The target is Nodulation protein A from Rhizobium tropici: MRSKVRWRLCWENELELAEHIELADFFRMTYGPTGPFNAKPFEGSRSWAGARPELRLIAYDANGVAAHLGLLRRFIKIGAIDQLVGELGLYGVRPDLEGLGIGHSVHAMLPVFGELAVPFAFGTVRPALQKHIERFGRYGPVTILSGIRVSSTLPEARLDKPPTRIDDALVIVLPIGRSISDWPAGTVIDRNGPEL

The starting binder is a 121-residue nanobody (VHH): DVQLVESGGGLVQAGGSLRLSCAASGFTGETLIMYWGRQAPGKGREWVSDIYVSTGSTYYASSVKGRFTISRDNAKNTLYLQMNNLKPEDTALYYCVKLNRLNRYELLRVWGQGTQVTVSS

In silico complex, binder last:
């Protein structure tokens, strides 16, 4: 089991068309087994489903794209408070690399978060993944919140009637240079757009 | 070229101890995390223990907590795993992993070949 995986962090505008095509193939492979609807956004060369990431953390090995994590700076509404966050999403790992600790991407992105001047990293996951996410708590400041309802728009283009979806979610919060006590107390979050 | 070489495995009786070593060479940049994983025959890979280099913080899987101790010698660029009170369930190929930041935008993660630990009853 000898391998090397090279990770590249790049801005969205640095990706070439060929890289978008490779990512689209990667997402169809990693999301397709969860249901054919989940692979549909990635047909052709589109390498995102809902919101487009601002930054990409992409892993490569000898066989191509090995893993991906996206980041988007955005305001979300937590109760009555507009909160700036760096949203994490579009996570995927090629199956032959599962169990190899690929999830260390959060730690590797801490310097970028500081330079982006975001107060928190933010992510949502299905509650069924709680045990997988609890490993991130060993980075010290990561907090996992339950009992949160998250509102997101669907990725369909509608100018006058954007459809929305409300989900129960585990919310991952990583404070950047501050205390978790600075996170607003609301239990209802409006993502103000599509999920990443 | 970058390389991780594990050593210190072998055959040991239940209740015994072993100390694994992982020597790193050829790396550039800042080490972020080093860790041990293992893979038993016919089973999936299992995370065992890691150390976060910047803070020195260490973490353990529940199956080994209290019996295993991870440590690192920064001067020798070597990772260790002290394994005490070994059980037959600890039989596995133990491999080390090193995650480095090469620069602001690039990370490199490398796995070693592993060293076999066999615990007889």
């Amino acid at each position: 089991m000898r391998s090397k995986v090279r990770w590249r962090l790049c801005w969205e505008n640095e990706l070439e068309l060929a890289e978008h095509i490779e990512l689209a193939d990667f997402f169809r492979m990693t999301y397709g087994p969860t249901g054919p609807f989940n692979a549909k956004p990635f047909e052709g060369s589109r390498s995102w489903a809902g919101a487009r990431p601002e930054l990409r953390l992409i892993a490569y090995d000898a066989n191509g794209v090995a893993a991906h994590l996206g980041l988007l700076r955005r305001f979300i509404k937590i109760g009555a408070i507009d909160q700036l966050v760096g949203e994490l999403g579009l996570y995927g790992v090629r199956p032959d690399l599962e169990g190899l600790g690929i999830g260390h991407s959060v730690h590797a992105m801490l310097p970028v978060f500081g330079e982006l001047a975001v107060p928190f990293a933010f992510g949502t996951v299905r509650p069924a993944l709680q045990k997988h996410i609890e490993r991130f708590g060993r980075y010290g400041p990561v907090t996992i919140l339950s009992g949160i309802r998250v509102s997101s728009t669907l990725p369909e283009a509608r100018l006058d009637k954007p459809p929305t979806r409300i989900d129960d979610a585990l919310v991952i919060v990583l404070p950047i240079g501050r205390s978790i006590s600075d996170w607003p107390a609301g239990t209802v979050i409006d993502r103000n757009g599509p999920e990443l | 070229d970058v390389q991780l070489v594990e050593s210190g495995g072998g055959l040991v009786q239940a209740g015994g101890s072993l100390r694994l070593s992982c020597a790193a060479s050829g790396f550039t940049g800042e080490t972020l995390i080093m860790y041990w994983g293992r893979q038993a025959p016919g089973k999936g890979r299992e995370w065992v223990s890691d150390i976060y280099v910047s803070t020195g913080s260490t973490y353990y899987a529940s199956s080994v907590k209290g019996r295993f101790t991870i440590s690192r010698d920064n001067a020798k660029n070597t990772l260790y795993l002290q394994m005490n009170n070994l059980k037959p369930e600890d039989t596995a190929l133990y491999y080390c992993v090193k995650l480095n930041r090469l620069n602001r935008y690039e990370l490199l993660r490398v796995w070693g070949q592993g060293t076999q630990v066999t615990v007889s009853s």

The site combines the target's N-terminal strand (S3 to L9), a loop (D96 to G101), the following helix (H104 to E115) and a second helical patch around R138 and Y139. The nanobody's CDR3 pairs with the strand through backbone hydrogen bonds, while CDR1, CDR2 and nearby framework residues meet the loop and helices. Numbering is sequential along each chain and follows no antibody scheme. All structures and binding effects here come from computation, not experiment. Each mutant is built on the template, the best design so far.

The first mutant is N100P+Y105W+R109E. Binder N100 has no stable contact, Y105 pairs with and lies against target L9, and R109 hydrogen-bonds to the backbones of target V5 and G101 while touching I102. The predicted effect is negative, and no reliable pose emerges. Proline may distort CDR3, though its effect cannot be separated from the others.

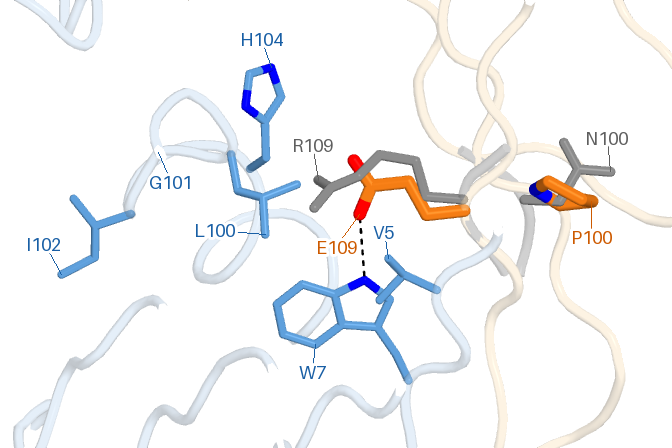
R109E and N100P near target V5, W7 and H104, with old side chains in gray, new ones in orange and target residues in blue. In every panel, a dashed line is a polar contact in that particular model; the text goes by what most predictions agree on, which may be fewer bonds.

In Y52V+L99H+L107Q, the original Y52 rests on target H107 and Y139, L99 grazes target H104, and L107 sits against target W7 and A108. This mutant scores below the template and cannot be placed with confidence. Putting polar groups into a largely nonpolar contact is a plausible cause.

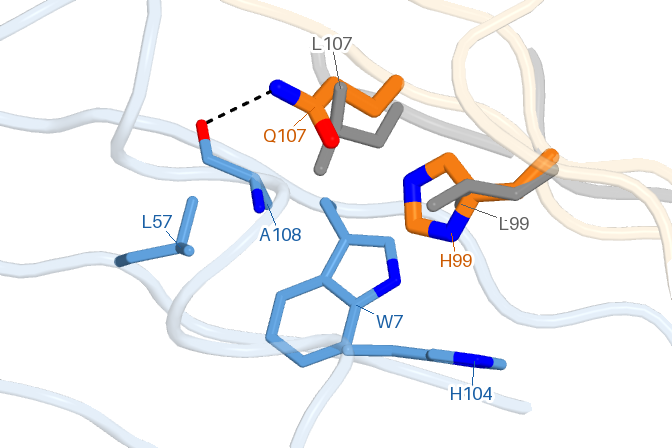
L107Q and L99H with target W7, L57, H104 and A108.

Y52Q+Y105M+L107M replaces the ring on target H107 and Y139, and the residues paired with target L9 and W7. Predicted binding is about unchanged. M107 keeps its backbone pairing and also reaches target S105 and M109, whereas M105 loses its backbone bond and Q52 only skims the surface. Gains and losses may cancel.

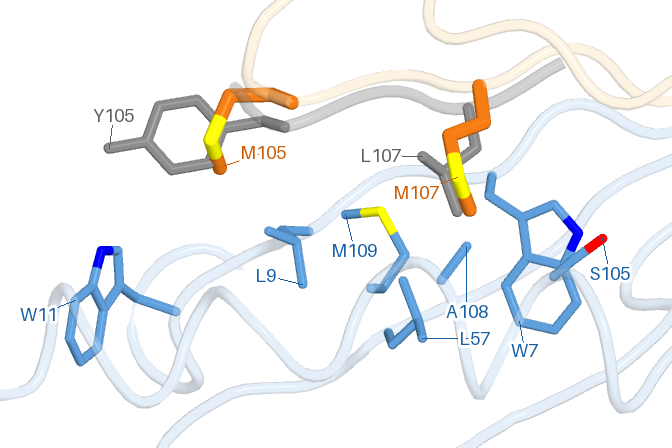
L107M and Y105M with target W7, L9, S105, A108 and M109.

I33L+Y52L+Y105F alters I33, which lies on target H104 and H107, along with the tyrosines against target Y139 and L9. The combination is predicted to impair binding. With no dependable pose, there are no contacts to explain why.

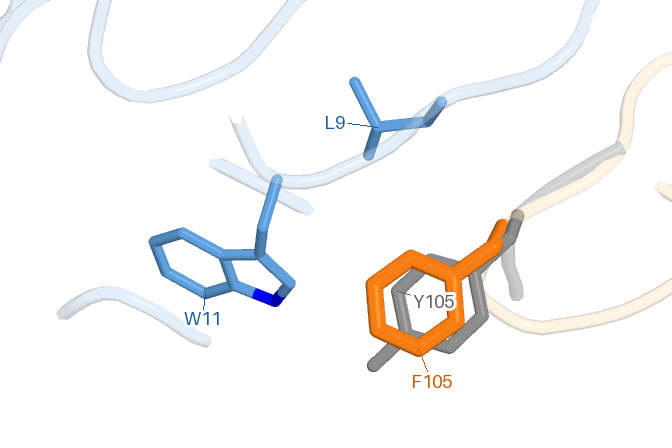
Y105F beside target L9 and W11.

Y52F+R104K+L107F changes the ring on target H107 and Y139, the salt bridge to target E115, and the leucine on target W7 and A108. It scores level with the template. F52 keeps its packing, K104 keeps the bridge, and F107 extends to target L9 and L57, although binder W111 loses its backbone bond to target S3. Preserving each side chain's character appears to be tolerated here.

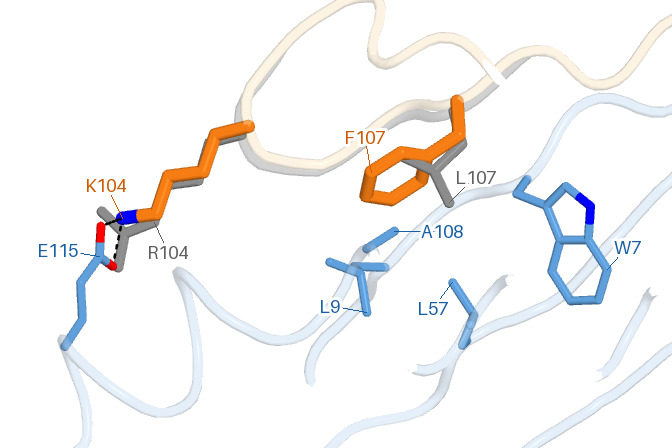
L107F and R104K with target W7, L9, L57, A108 and E115.

Y35Q+Y59W+R101W exchanges side chains that hydrogen-bond to the target backbone, at L100, R138 and A108 respectively. The mutant is predicted to bind more weakly, and its placement is uncertain. Either losing those bonds or accommodating two bulky indoles could be responsible.

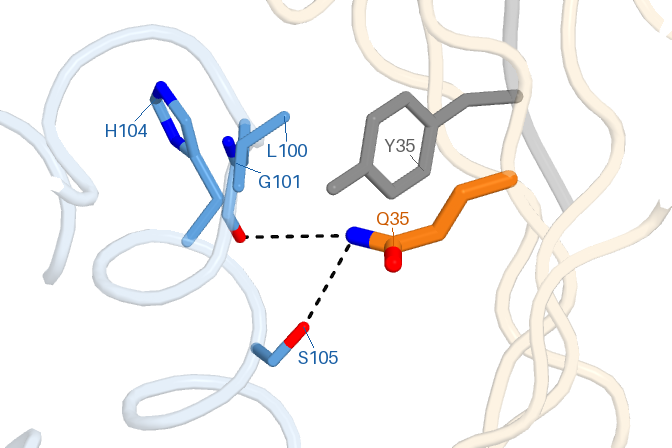
Y35Q with target L100, G101, H104 and S105.

Next comes Y52F+S54K+R109E. Y52 touches target H107 and Y139, S54 has no lasting partner, and R109 contacts target V5, G101 and I102. This mutant scores far above the starting design and becomes the template. E109 keeps the backbone pairing with target V5 and trades the other contacts for a hydrogen bond to target W7, while F52 packs as before and K54 stays free. R109E is the likeliest contributor, since a carboxylate can accept a bond from the indole NH and arginine cannot, but it is not tested alone. Its presence in the first mutant suggests that the loss there came from N100P or Y105W.

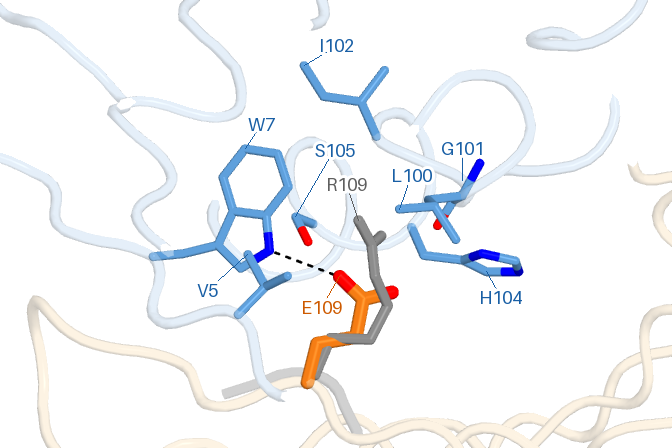
R109E with target V5, W7, G101 and I102.

F52Y+L99N+L107Q acts on the new template, where F52 meets target H107 and Y139, L99 leans on target H104, and L107 nestles among target W7, S105, A108 and M109. The predicted effect is strongly negative. Y52 adds hydrogen bonds to both its partners, but N99 leaves target H104, and Q107, though still paired with the strand, packs only against target A108. Lost hydrophobic burial probably outweighs the new bonds.

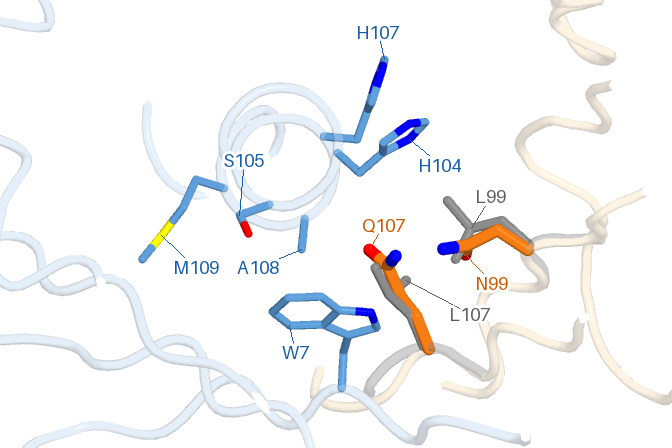
L107Q and L99N with target W7, H104, S105, A108 and M109.

G29Y+T55S+R104P changes two residues without stable contacts and the arginine that bridges to target E115. Binding is predicted to weaken. Y29 and S55 find no partner, P104 merely brushes target M109, and binder E109 loses its bond to target W7. Proline is the likely cause, as it removes the charge and constrains the backbone next to the paired strand.

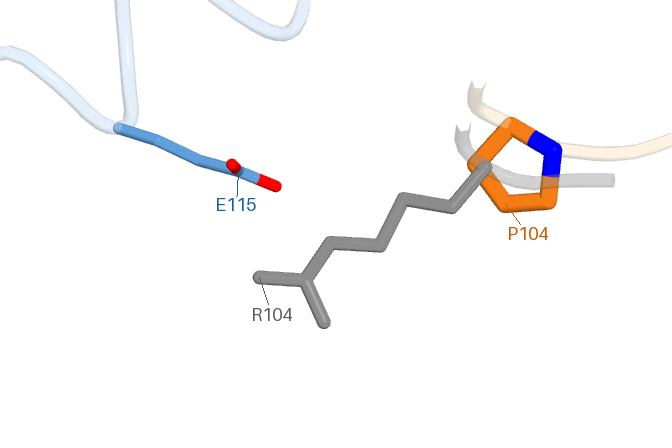
R104P opposite target E115.

F52D+R104K+L107F revisits the ring on target H107 and Y139, the bridge to target E115, and the leucine between strand and helix. The predicted effect is neutral. D52 disengages and K104 makes only glancing contact, while F107 lies against target W7, M109 and V112. Either the larger hydrophobe compensates, or the ring at 52 and the salt bridge contribute little.

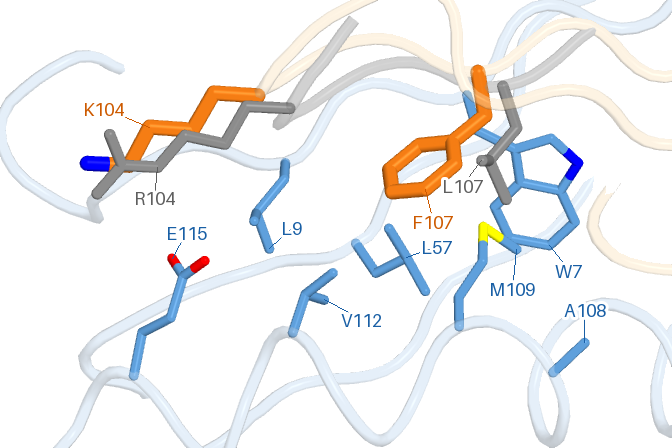
L107F and R104K with target W7, M109, V112 and E115.

In D50L+Y59D+L99N, the outgoing D50 hydrogen-bonds to target H104, L99 presses on the same histidine, and Y59 lightly touches target R138. The mutant scores far below the template. The nanobody adopts a different pose, with L50 and D59 on target P141 and N99 on target P111. Removing two contacts with target H104 at once may release an anchor of the original orientation.

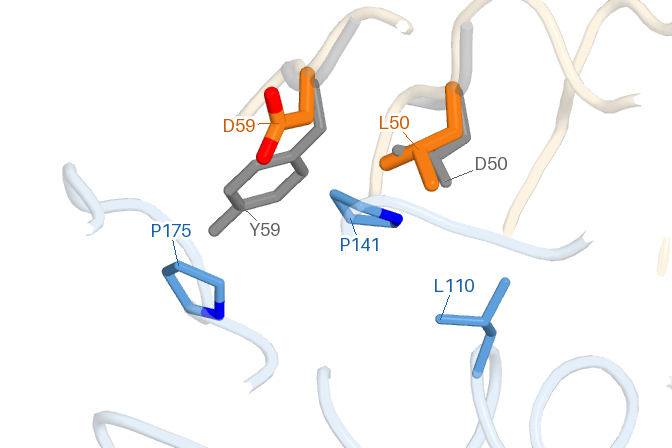
D50L and Y59D near target L110, P141 and P175, with the old binder overlaid on the new pose.

K54S+T55D+Y105F combines two CDR2 positions that make no steady contact with removal of the hydroxyl from the ring on target L9. It is predicted to bind more tightly, and all three mutations pass into the template. F105 retains the backbone pairing and now touches target V112 as well as L9, while S54 and D55 remain unengaged. Better nonpolar packing may help, as might a more negative CDR2 near the target's arginine-bearing second patch.

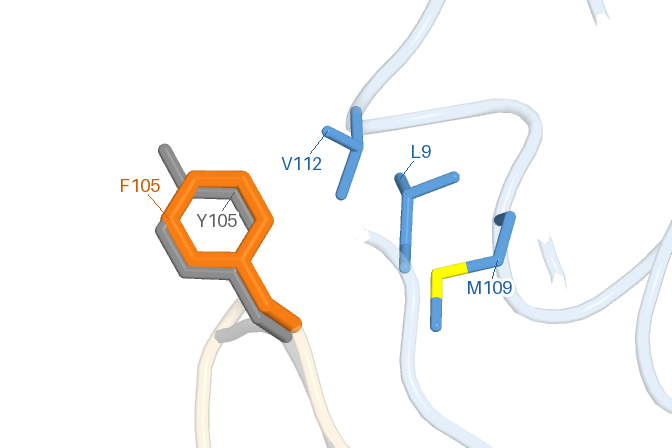
Y105F with target L9, M109 and V112.

M34E+R104P+F105Y replaces a methionine with no regular target contact, the arginine paired with target E115, and the ring on target L9 and V112. Together these are predicted to impair binding. The pose shifts, the salt bridge disappears, and Y105 keeps its backbone bond but loses its packing. Proline at 104 is again the natural suspect.

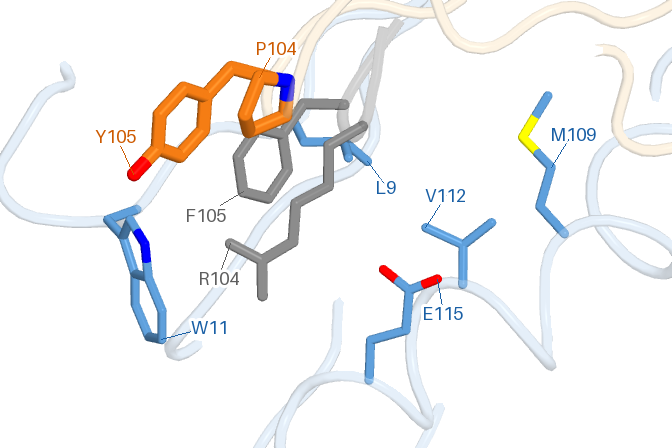
F105Y and R104P with target L9, V112 and E115.

R101L+E106Q+L108V lies wholly in CDR3. R101 donates a hydrogen bond to the backbone of target A108, E106 forms a salt bridge with target R6, and L108 just reaches target V5. The mutant is predicted to bind much more weakly, with no trustworthy pose. Leucine's side chain cannot make that hydrogen bond and glutamine lacks the charge, so lost polar anchoring is a reasonable guess.

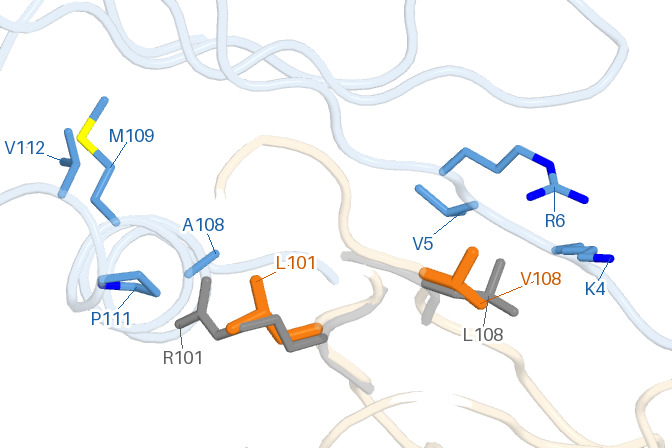
L108V and R101L with target V5, R6, A108 and P111.

G29Y+M34E+F105Y changes two CDR1 residues without stable target contacts, plus the phenylalanine on target L9 and V112. It scores slightly above the template and replaces it. Y105 keeps both partners, and Y29 and E34 stay out of contact. Elsewhere, binder W47 gains packing against target Y139, and E109 against target V5. The mutated residues' own contacts do not explain the small gain, but the result strengthens the case against R104P in M34E+R104P+F105Y.

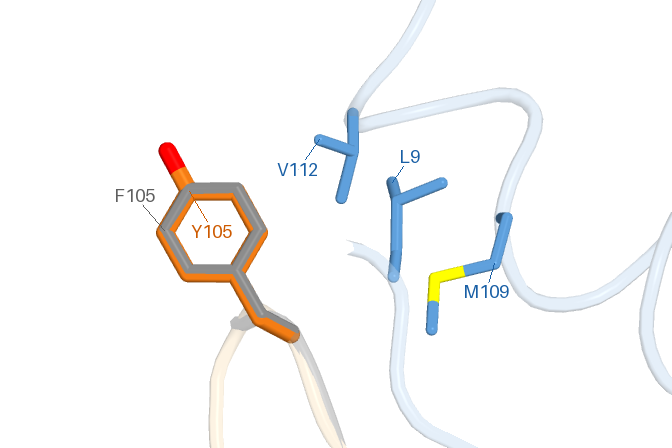
F105Y with target L9, M109 and V112.

L99F+R101F+E109D alters the leucine on target H104, the arginine bonded to target A108, and the glutamate at target V5 and W7. A large negative effect is predicted. F99 spreads onto target G101 and I102, and D109 keeps its bonds and adds one to target S105, but F101 hardly reaches target A108. Binder Y35 also moves from target H104 toward the loop. The new contacts apparently cannot offset this rearrangement and the loss of R101's hydrogen bond.

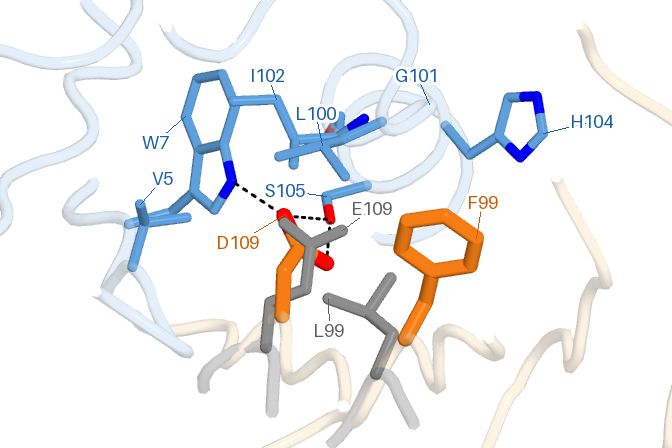
E109D and L99F with target V5, W7, I102, H104 and S105.

In D50L+R101L+Y105Q, the old D50 contacts target H104 and Y139, R101 holds the backbone of target A108, and Y105 covers target L9 and V112. These mutations are predicted to impair binding severely, and no convincing pose is found. Giving up hydrogen bonds to the helix along with aromatic packing probably removes too much support.

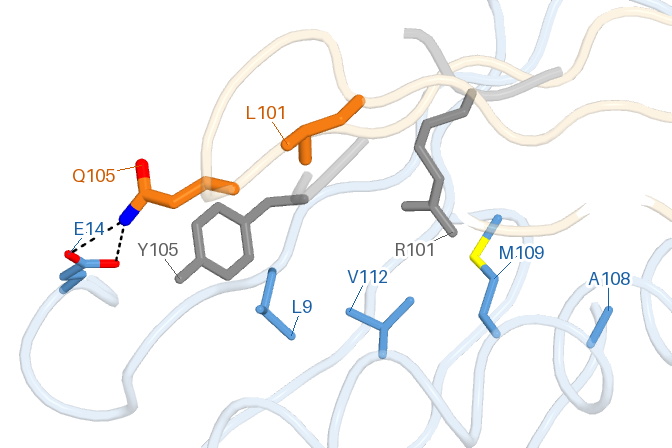
Y105Q and R101L with target L9, A108, M109 and V112.

The best design is G29Y+M34E+Y52F+T55D+R109E relative to the start. It has a confidently modelled interface and is predicted to bind far more tightly than the starting nanobody.

Its sequence is: DVQLVESGGGLVQAGGSLRLSCAASGFTYETLIEYWGRQAPGKGREWVSDIFVSDGSTYYASSVKGRFTISRDNAKNTLYLQMNNLKPEDTALYYCVKLNRLNRYELLEVWGQGTQVTVSS

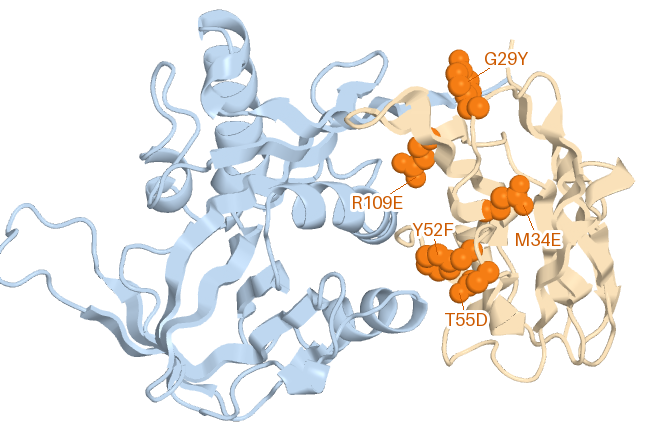
The final complex, with the target in pale blue, the binder in pale orange and side chains that differ from the start as orange spheres.

The predictions favor a binder whose residues 105, 107, 109 and 111 pair backbone to backbone with target L9, W7, V5 and S3. Along that strand, they prefer tyrosine or phenylalanine at 105 to cover target L9 and V112, and a hydrophobe at 107, where leucine, methionine and phenylalanine all appear acceptable. Glutamate at 109, hydrogen-bonded to target W7, accompanies the largest predicted gain.

On the helix, they favor keeping binder D50 and L99 against target H104, and R101 on the backbone of target A108. Every mutant that replaces one of these scores lower, although each carries other mutations too. Binder position 52 is more forgiving, 104 accepts arginine or lysine, and Y29, E34 and D55 have no direct contacts to justify them. The changes to avoid, on these predictions, are proline at binder 100 or 104, polar replacements for the leucines at 99 and 107, and hydrophobic replacements for the hydrogen-bonding side chains at 50 and 101.